Redesigning a minibinder against an ML domain-containing protein

The surface covered by this binder is a set of strands and neighbouring loops, where exposed hydrophobic side chains lie among lysines and acidic residues. It belongs to an ML domain-containing protein from Rhabditophanes sp. KR3021, and the binder is a helical chain of 69 residues. All structures and binding effects here are computed predictions, not measurements.

Target sequence: MTSCSNIIFVLAICAITVNCYPERVWSNVHFKNCKSKYEVVKVESTCNYVDDKCIFKHGQSPLLKITFRPNNAALGLTAGVKAKLDSSFVDFTLDNNDACLSGNVRCPLTPGETQQYIQGVNIREEYPNVGVQVNWQLFDNETKEAAVCIVFLGSVEN

Starting binder: NQEEEDELDLYSEEERRPLNEKNDPLIGPLLELDPEELEAAYEKMKEKYGEGMAKAILQIVLRRKRQRQ

Predicted structure:
């Protein structure tokens, strides 16, 4: 789907201010739970989702959305990302790993109140064109335990 | 940490297979390097991309070189 904000008569005149963005299309992502303390309701992404894998194209910045329900109070959550590339795990450092500040999570967290963590990732040019297992965790700032821990598959492409 | 990574290693090699096996513009040239050239390239990648990514790329190259034999 494509949504276009269009200044039709401006095309004849000068600098283009029209931004045509594809609307974000969310796909359900199949995932495995790696001992989340909270209930993980679903995982979604704006990646092109094919054959149970996110297609990660270089130069794109897909979003990941994790819907979860806390079963205890928490002051905040911190994200940690690892990916298995072929045979090696690589730690990925987010620009901002504070889920309260950059991840859409309302903090402090209230038991039973379902929330959505949302974060974009940039698929950098040096990432090899291989299959990948992505591990995404949200850690409780106090206990350091994984409130959310999910694993899903991707495929890096040009 | 090996024990943490083992707990996160939840998919088989077959399940992780890429959907598209096209040549990688970065990996492809590395496959043509001899051991000394590859070591020099690894040190440059370490400086540019960090040790974790550089090691991952190197391991892919070495595995693919072995598969070509």
């Amino acid at each position: 789907m494509t949504s276009c904000s269009n200044i039709i008569f401006v095309l004849a005149i000068c600098a283009i201010t029209v931004n045509c963005y594809p609307e974000r299309v969310w796909s359900n992502v199949h995932f495995k739970n790696c001992k989340s303390k909270y209930e993980v309701v679903k995982v979604e992404s704006t990646c092109n989702y094919v054959d149970d894998k996110c297609i990660f194209k270089h130069g794109q910045s897909p979003l990941l959305k994790i819907t979860f329900r806390p079963n205890n109070a928490a002051l905040g959550l911190t994200a940690g990302v690892k990916a298995k590339l072929d045979s090696s795990f690589v730690d990925f450092t987010l620009d901002n790993n504070d889920a309260c500040l950059s991840g859409n999570v309302r903090c402090p967290l209230t038991p039973g109140e379902t929330q959505q963590y949302i974060q974009g990732v940039n698929i950098r040019e040096e990432y090899p064109n291989v299959g990948v297992q992505v591990n995404w965790q949200l850690f409780d700032n106090e206990t350091k335990e994984a409130a959310v821990c999910i694993v899903f598959l991707g495929s890096v492409e040009n | 940490n090996q024990e943490e990574e083992d707990e996160l290693d939840l998919y088989s090699e077959e399940e992780r297979r890429p959907l598209n096996e096209k040549n990688d513009p970065l990996i492809g040239p590395l496959l043509e390097l001899d051991p000394e050239e590859l070591e020099a390239a690894y040190e440059k990648m370490k400086e540019k991309y960090g040790e974790g990514m550089a090691k991952a790329i190197l391991q892919i190259v070495l595995r693919r070189k072995r598969q070509r034999q």

At the start, the loop after the binder's first helix lay against target K32, Q133 and V151. Helix 2 ran past target K53 and N129, and helix 4 covered target L85, D86 and P128. All substitutions below were in the binder.

Trial 1. L10D made the modelled interface deteriorate sharply. The loop leucine had packed against target K32, C34 and V151, with backbone hydrogen bonds to K32 and Q133. The variant had no reliable pose, but a short, charged side chain probably suits this partly hydrophobic spot poorly.

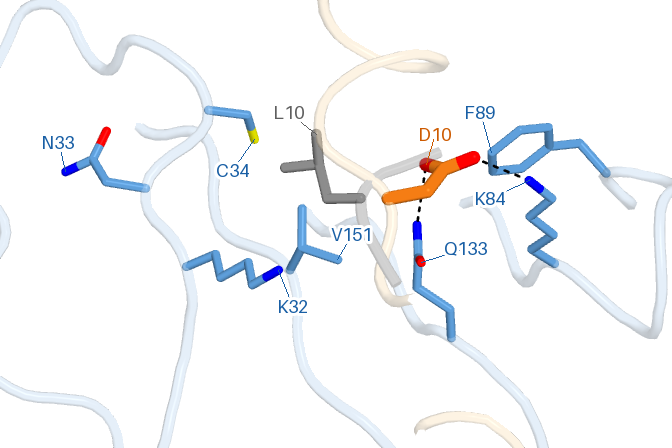
L10D near target K32, C34, Q133 and V151, with the old side chain gray, the new one orange and target residues blue. Dashes in these pictures mark polar contacts in a single prediction; a bond that most other predictions lack is treated as absent in the text.

Trial 2. E15F was predicted to be severely damaging. The glutamate in helix 2 had been linked to target K53 through a backbone hydrogen bond, and the variant could not be placed with confidence. That backbone contact does not explain so large a loss.

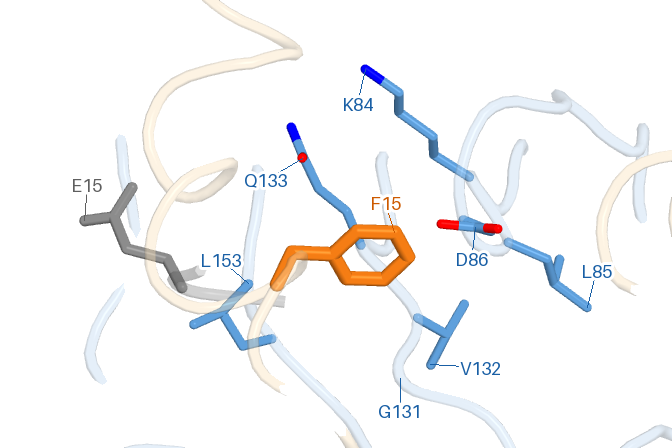
E15F with target K84, D86 and Q133.

Trial 3. With R16Y, the modelled interaction got weaker. Tyrosine removed a positive charge beside target K84, kept the hydrogen bond to the D86 backbone and packed on G131, V132 and L153. However, binder L19 lost its packing on target V50, K53 and I55, so accommodating the ring may have disturbed helix 2.

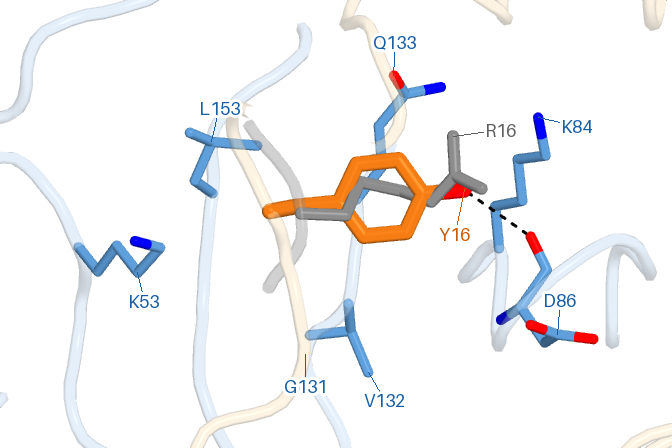
R16Y among target K84, D86, G131, V132 and L153.

Trial 4. I60V was predicted to be tolerated, without improving on the start. Valine in helix 4 reached target D86, P128 and V130 just as isoleucine had, suggesting that the extra carbon mattered little.

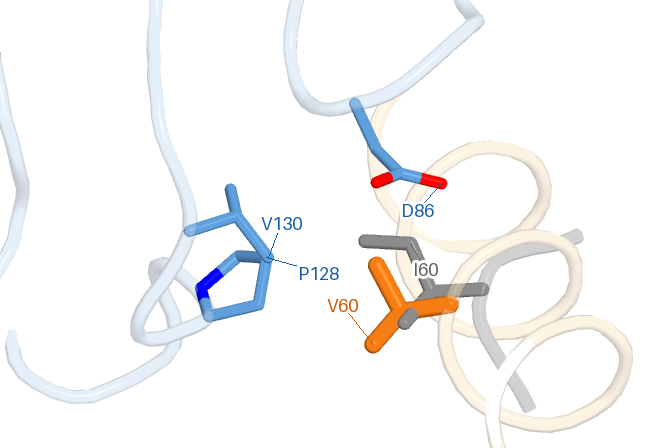
I60V beside target D86, P128 and V130.

Trial 5. L19P was inferior by the score. Leucine had packed against target V50, K53 and I55 and made a backbone hydrogen bond to S155, whereas proline only grazed S155. Proline has little reach and no backbone NH, so it probably compromised both the packing and helix 2.

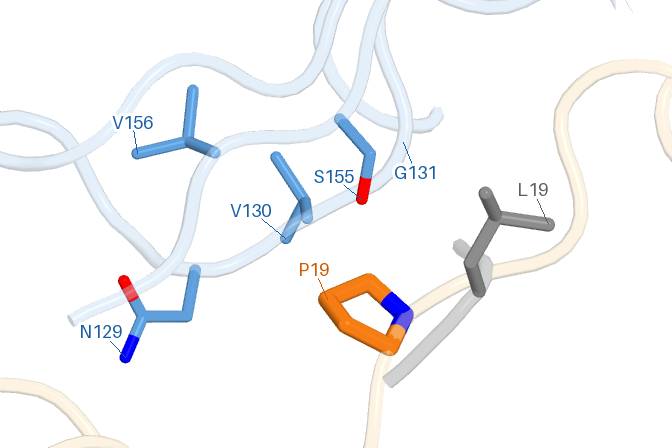
L19P near target G131 and S155, with the old binder laid onto the new pose.

Trial 6. The modelled interface deteriorated greatly with Y11E, and no dependable pose emerged. The loop tyrosine had spread across target K32, Q133, V151, F152 and L153. Glutamate presumably could not replace a broad ring on this largely nonpolar patch.

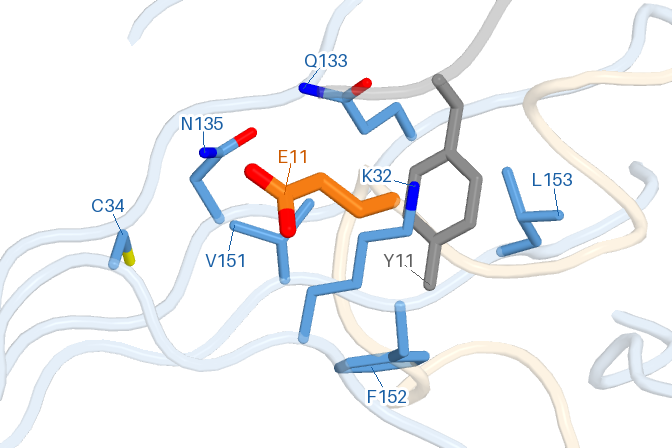
Y11E with target K32, Q133, V151, F152 and L153, the variant laid onto the earlier design's pose.

Trial 7. M53A was far inferior by the score. From helix 4, methionine had reached target L85, F92 and Y127. The variant's pose was uncertain, but a lone methyl group would probably leave that hydrophobic cluster unfilled.

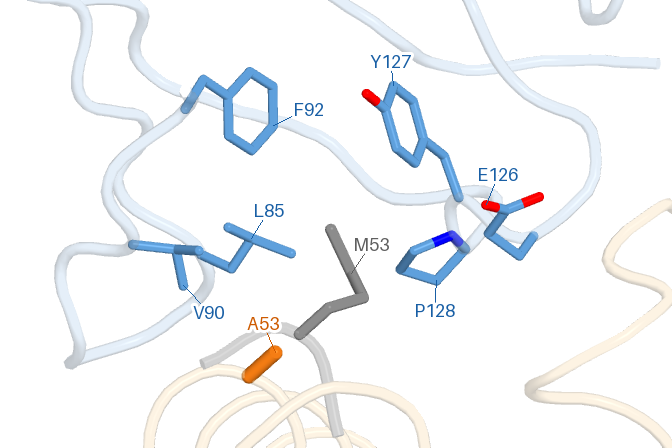
M53A facing target L85, F92 and Y127.

Trial 8. L10Y left the modelled interaction essentially unchanged. Tyrosine preserved the packing on target K32, C34 and V151 and the backbone hydrogen bonds. Together with L10D, this suggests that the position needs nonpolar bulk but accepts different shapes.

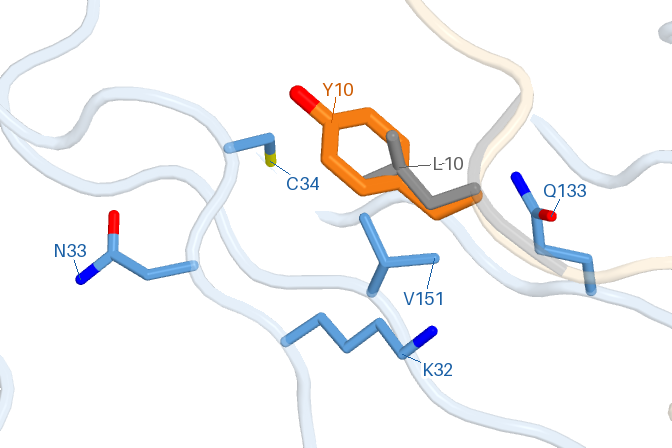
L10Y against target K32, C34 and V151.

Trial 9. L10I + Q59N + R63K improved the modelled interface and became the best design so far. I10 still packed on target K32 and V151, though it lost C34 and the backbone bond to K32. In helix 4, N59 hydrogen-bonded to target S88, which glutamine had only brushed, and K63 kept the salt bridge to D86. The new hydrogen bond may have helped, but no substitution was tested alone.

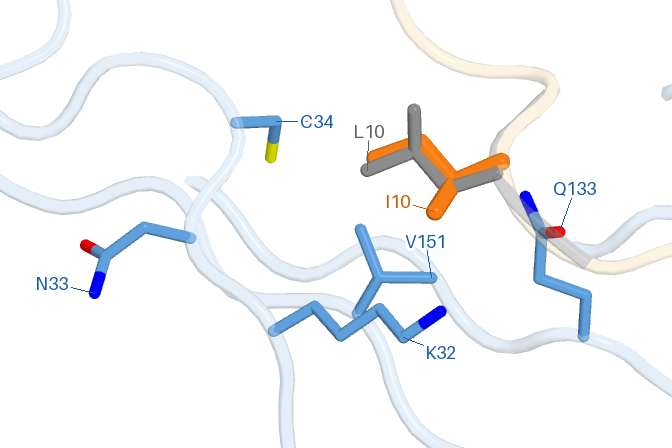
L10I beside target K32, C34, Q133 and V151.

Trial 10. D24G weakened the modelled interaction relative to the trial 9 design. Aspartate had packed on target N129 and hydrogen-bonded to its backbone, while glycine hardly reached it. Binder R64 picked up a bond to that backbone, so the cost may instead have come from glycine's flexibility within helix 2.

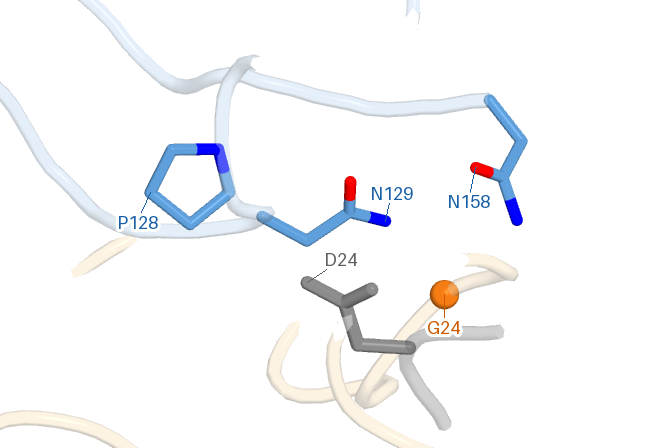
D24G near target P128, N129 and N158.

Trial 11. L19F + D24N + G52Y was predicted to be highly damaging. F19 retained leucine's packing partners but lost the backbone bond to target S155, and N24 kept the bond to N129. In helix 4, Y52 added packing on target S88 and V90. Meanwhile, binder P18, N20 and L26 lost contacts. The added bulk may have unsettled helix 2, though no single substitution can be blamed.

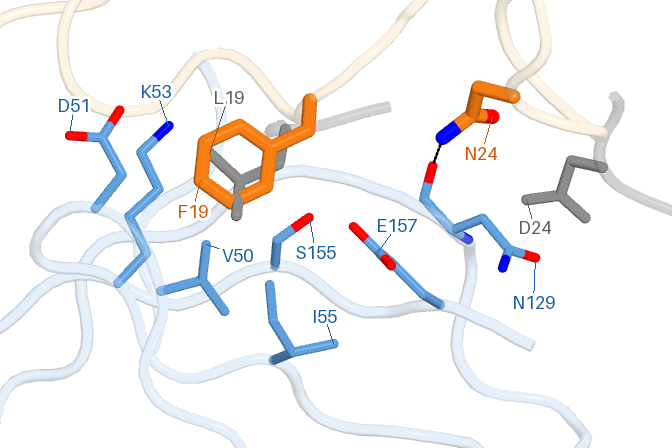
L19F and D24N with target V50, K53, I55 and N129.

Trial 12. E43Q made no appreciable difference by the score. Neither side chain at this helix 3 position had a lasting contact with the target, which probably explains why removing the charge mattered so little.

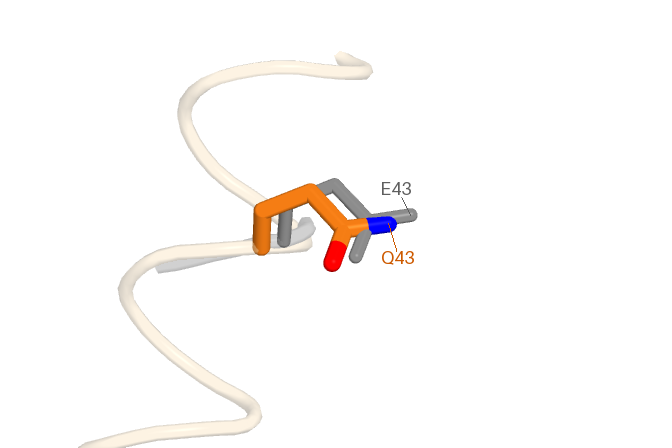
E43Q, with no target residue close enough to be drawn.

Trial 13. R16S was predicted to be neutral. Serine gave up arginine's packing on target K84 and Q133 and its bond to the D86 backbone, but also removed the like charge near K84. Those effects may have cancelled. Position 16 seemed to accept a small side chain more readily than a ring.

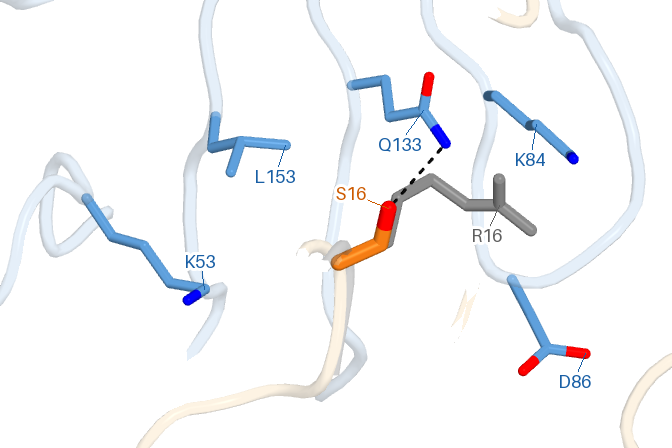
R16S near target K84, D86 and Q133.

Trial 14. With D24A, the modelled interaction got stronger, giving a new best design so far. Alanine gave up the contact with target N129, and the pose shifted. Binder E15 gained a salt bridge to target K32 and L19 gained packing on G131 and V132, while I10 and Y11 lost their backbone bonds to Q133. Both alanine and glycine lack aspartate's hydrogen-bonding group, so alanine's stronger preference for helices may explain their opposite outcomes.

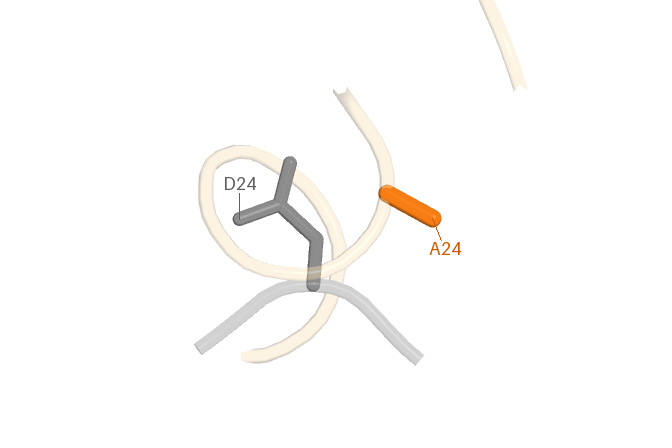
D24A, with the old binder laid onto the new pose and no target residue close enough to be drawn.

Trial 15. D9S + L19M + G28D left the modelled interface about as good as that of trial 14. S9 in the loop lost the salt bridge to target K84. M19 held on to G131 and V132 but not K53 or L153, and position 28 stayed clear of the target. The salt bridge looked dispensable, at least in this combination.

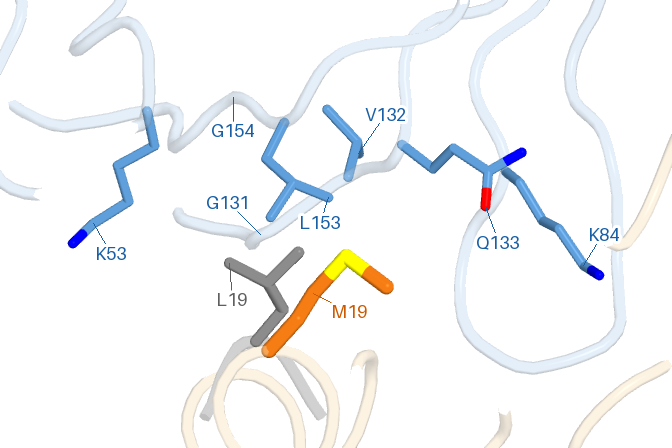
L19M among target K53, G131, V132 and L153.

Trial 16. L19M alone was also predicted to be tolerated, and leucine stayed. Methionine again kept only the packing on target G131 and V132. In this pose, a flexible, helix-friendly hydrophobic residue apparently served as well as leucine.

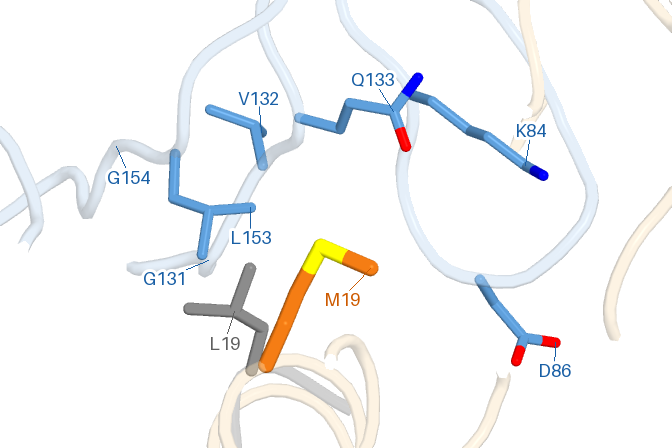
L19M on its own, with target G131, V132 and L153.

Trial 17. N20R was predicted to be advantageous and became the best design so far. In helix 2, asparagine had packed on target D86, yet arginine made only glancing contact with it. Binder N23 gained a hydrogen bond to D86 and Y11 bonded to the V151 backbone, while L8 lost several contacts. A positive charge near D86 may have helped, but the gain seems indirect.

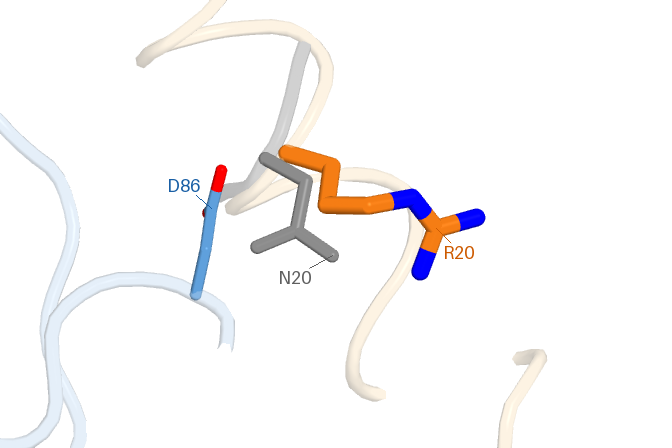
N20R near target D86.

Trial 18. R64K was neither superior nor inferior by the score, so arginine was retained. In helix 4 it had formed a salt bridge to target D86, whereas lysine made no persistent contact. Binder N23 gained packing on D86, perhaps offsetting the loss.

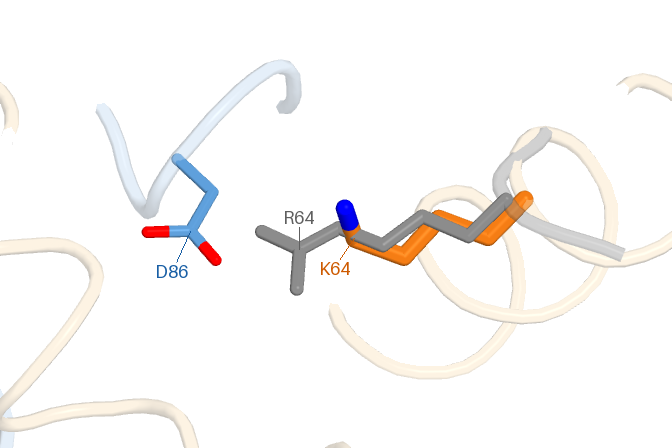
R64K near target D86.

The best design overall came from trial 17 and carried L10I + N20R + D24A + Q59N + R63K. It was far superior to the start by the score, with a confidently predicted interface.

Final binder: NQEEEDELDIYSEEERRPLREKNAPLIGPLLELDPEELEAAYEKMKEKYGEGMAKAILNIVLKRKRQRQ

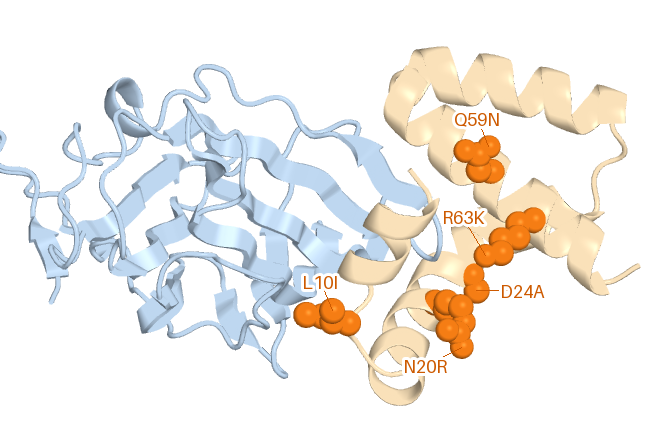
The final complex, with the target pale blue, the binder pale orange and side chains that differ from the start as orange spheres.

Against this target, the predictions favor nonpolar bulk in the binder's first loop: leucine, isoleucine or tyrosine at position 10 against target K32 and V151, and tyrosine at 11 across V151, F152 and L153. In helix 4, they favor a long hydrophobic side chain at 53, which finally rested on target V90 and P128. Position 60, by target L85 and D86, accepted isoleucine or valine in the starting pose.

In helix 2, the predictions favor leucine or methionine at 19 over target G131 and V132, arginine at 20 and alanine at 24. Glutamate at 15 is worth keeping, and it ended up paired with target K32. The final model also paired binder E7, D9, K22 and R64 with target K35, K84, E157 and D86, respectively, although the D9 and R64 bridges could each be lost at little predicted cost.

The substitutions to avoid, by these predictions, are acidic residues at 10 or 11, alanine at 53, aromatic rings at 15 or 16, proline at 19 and glycine at 24.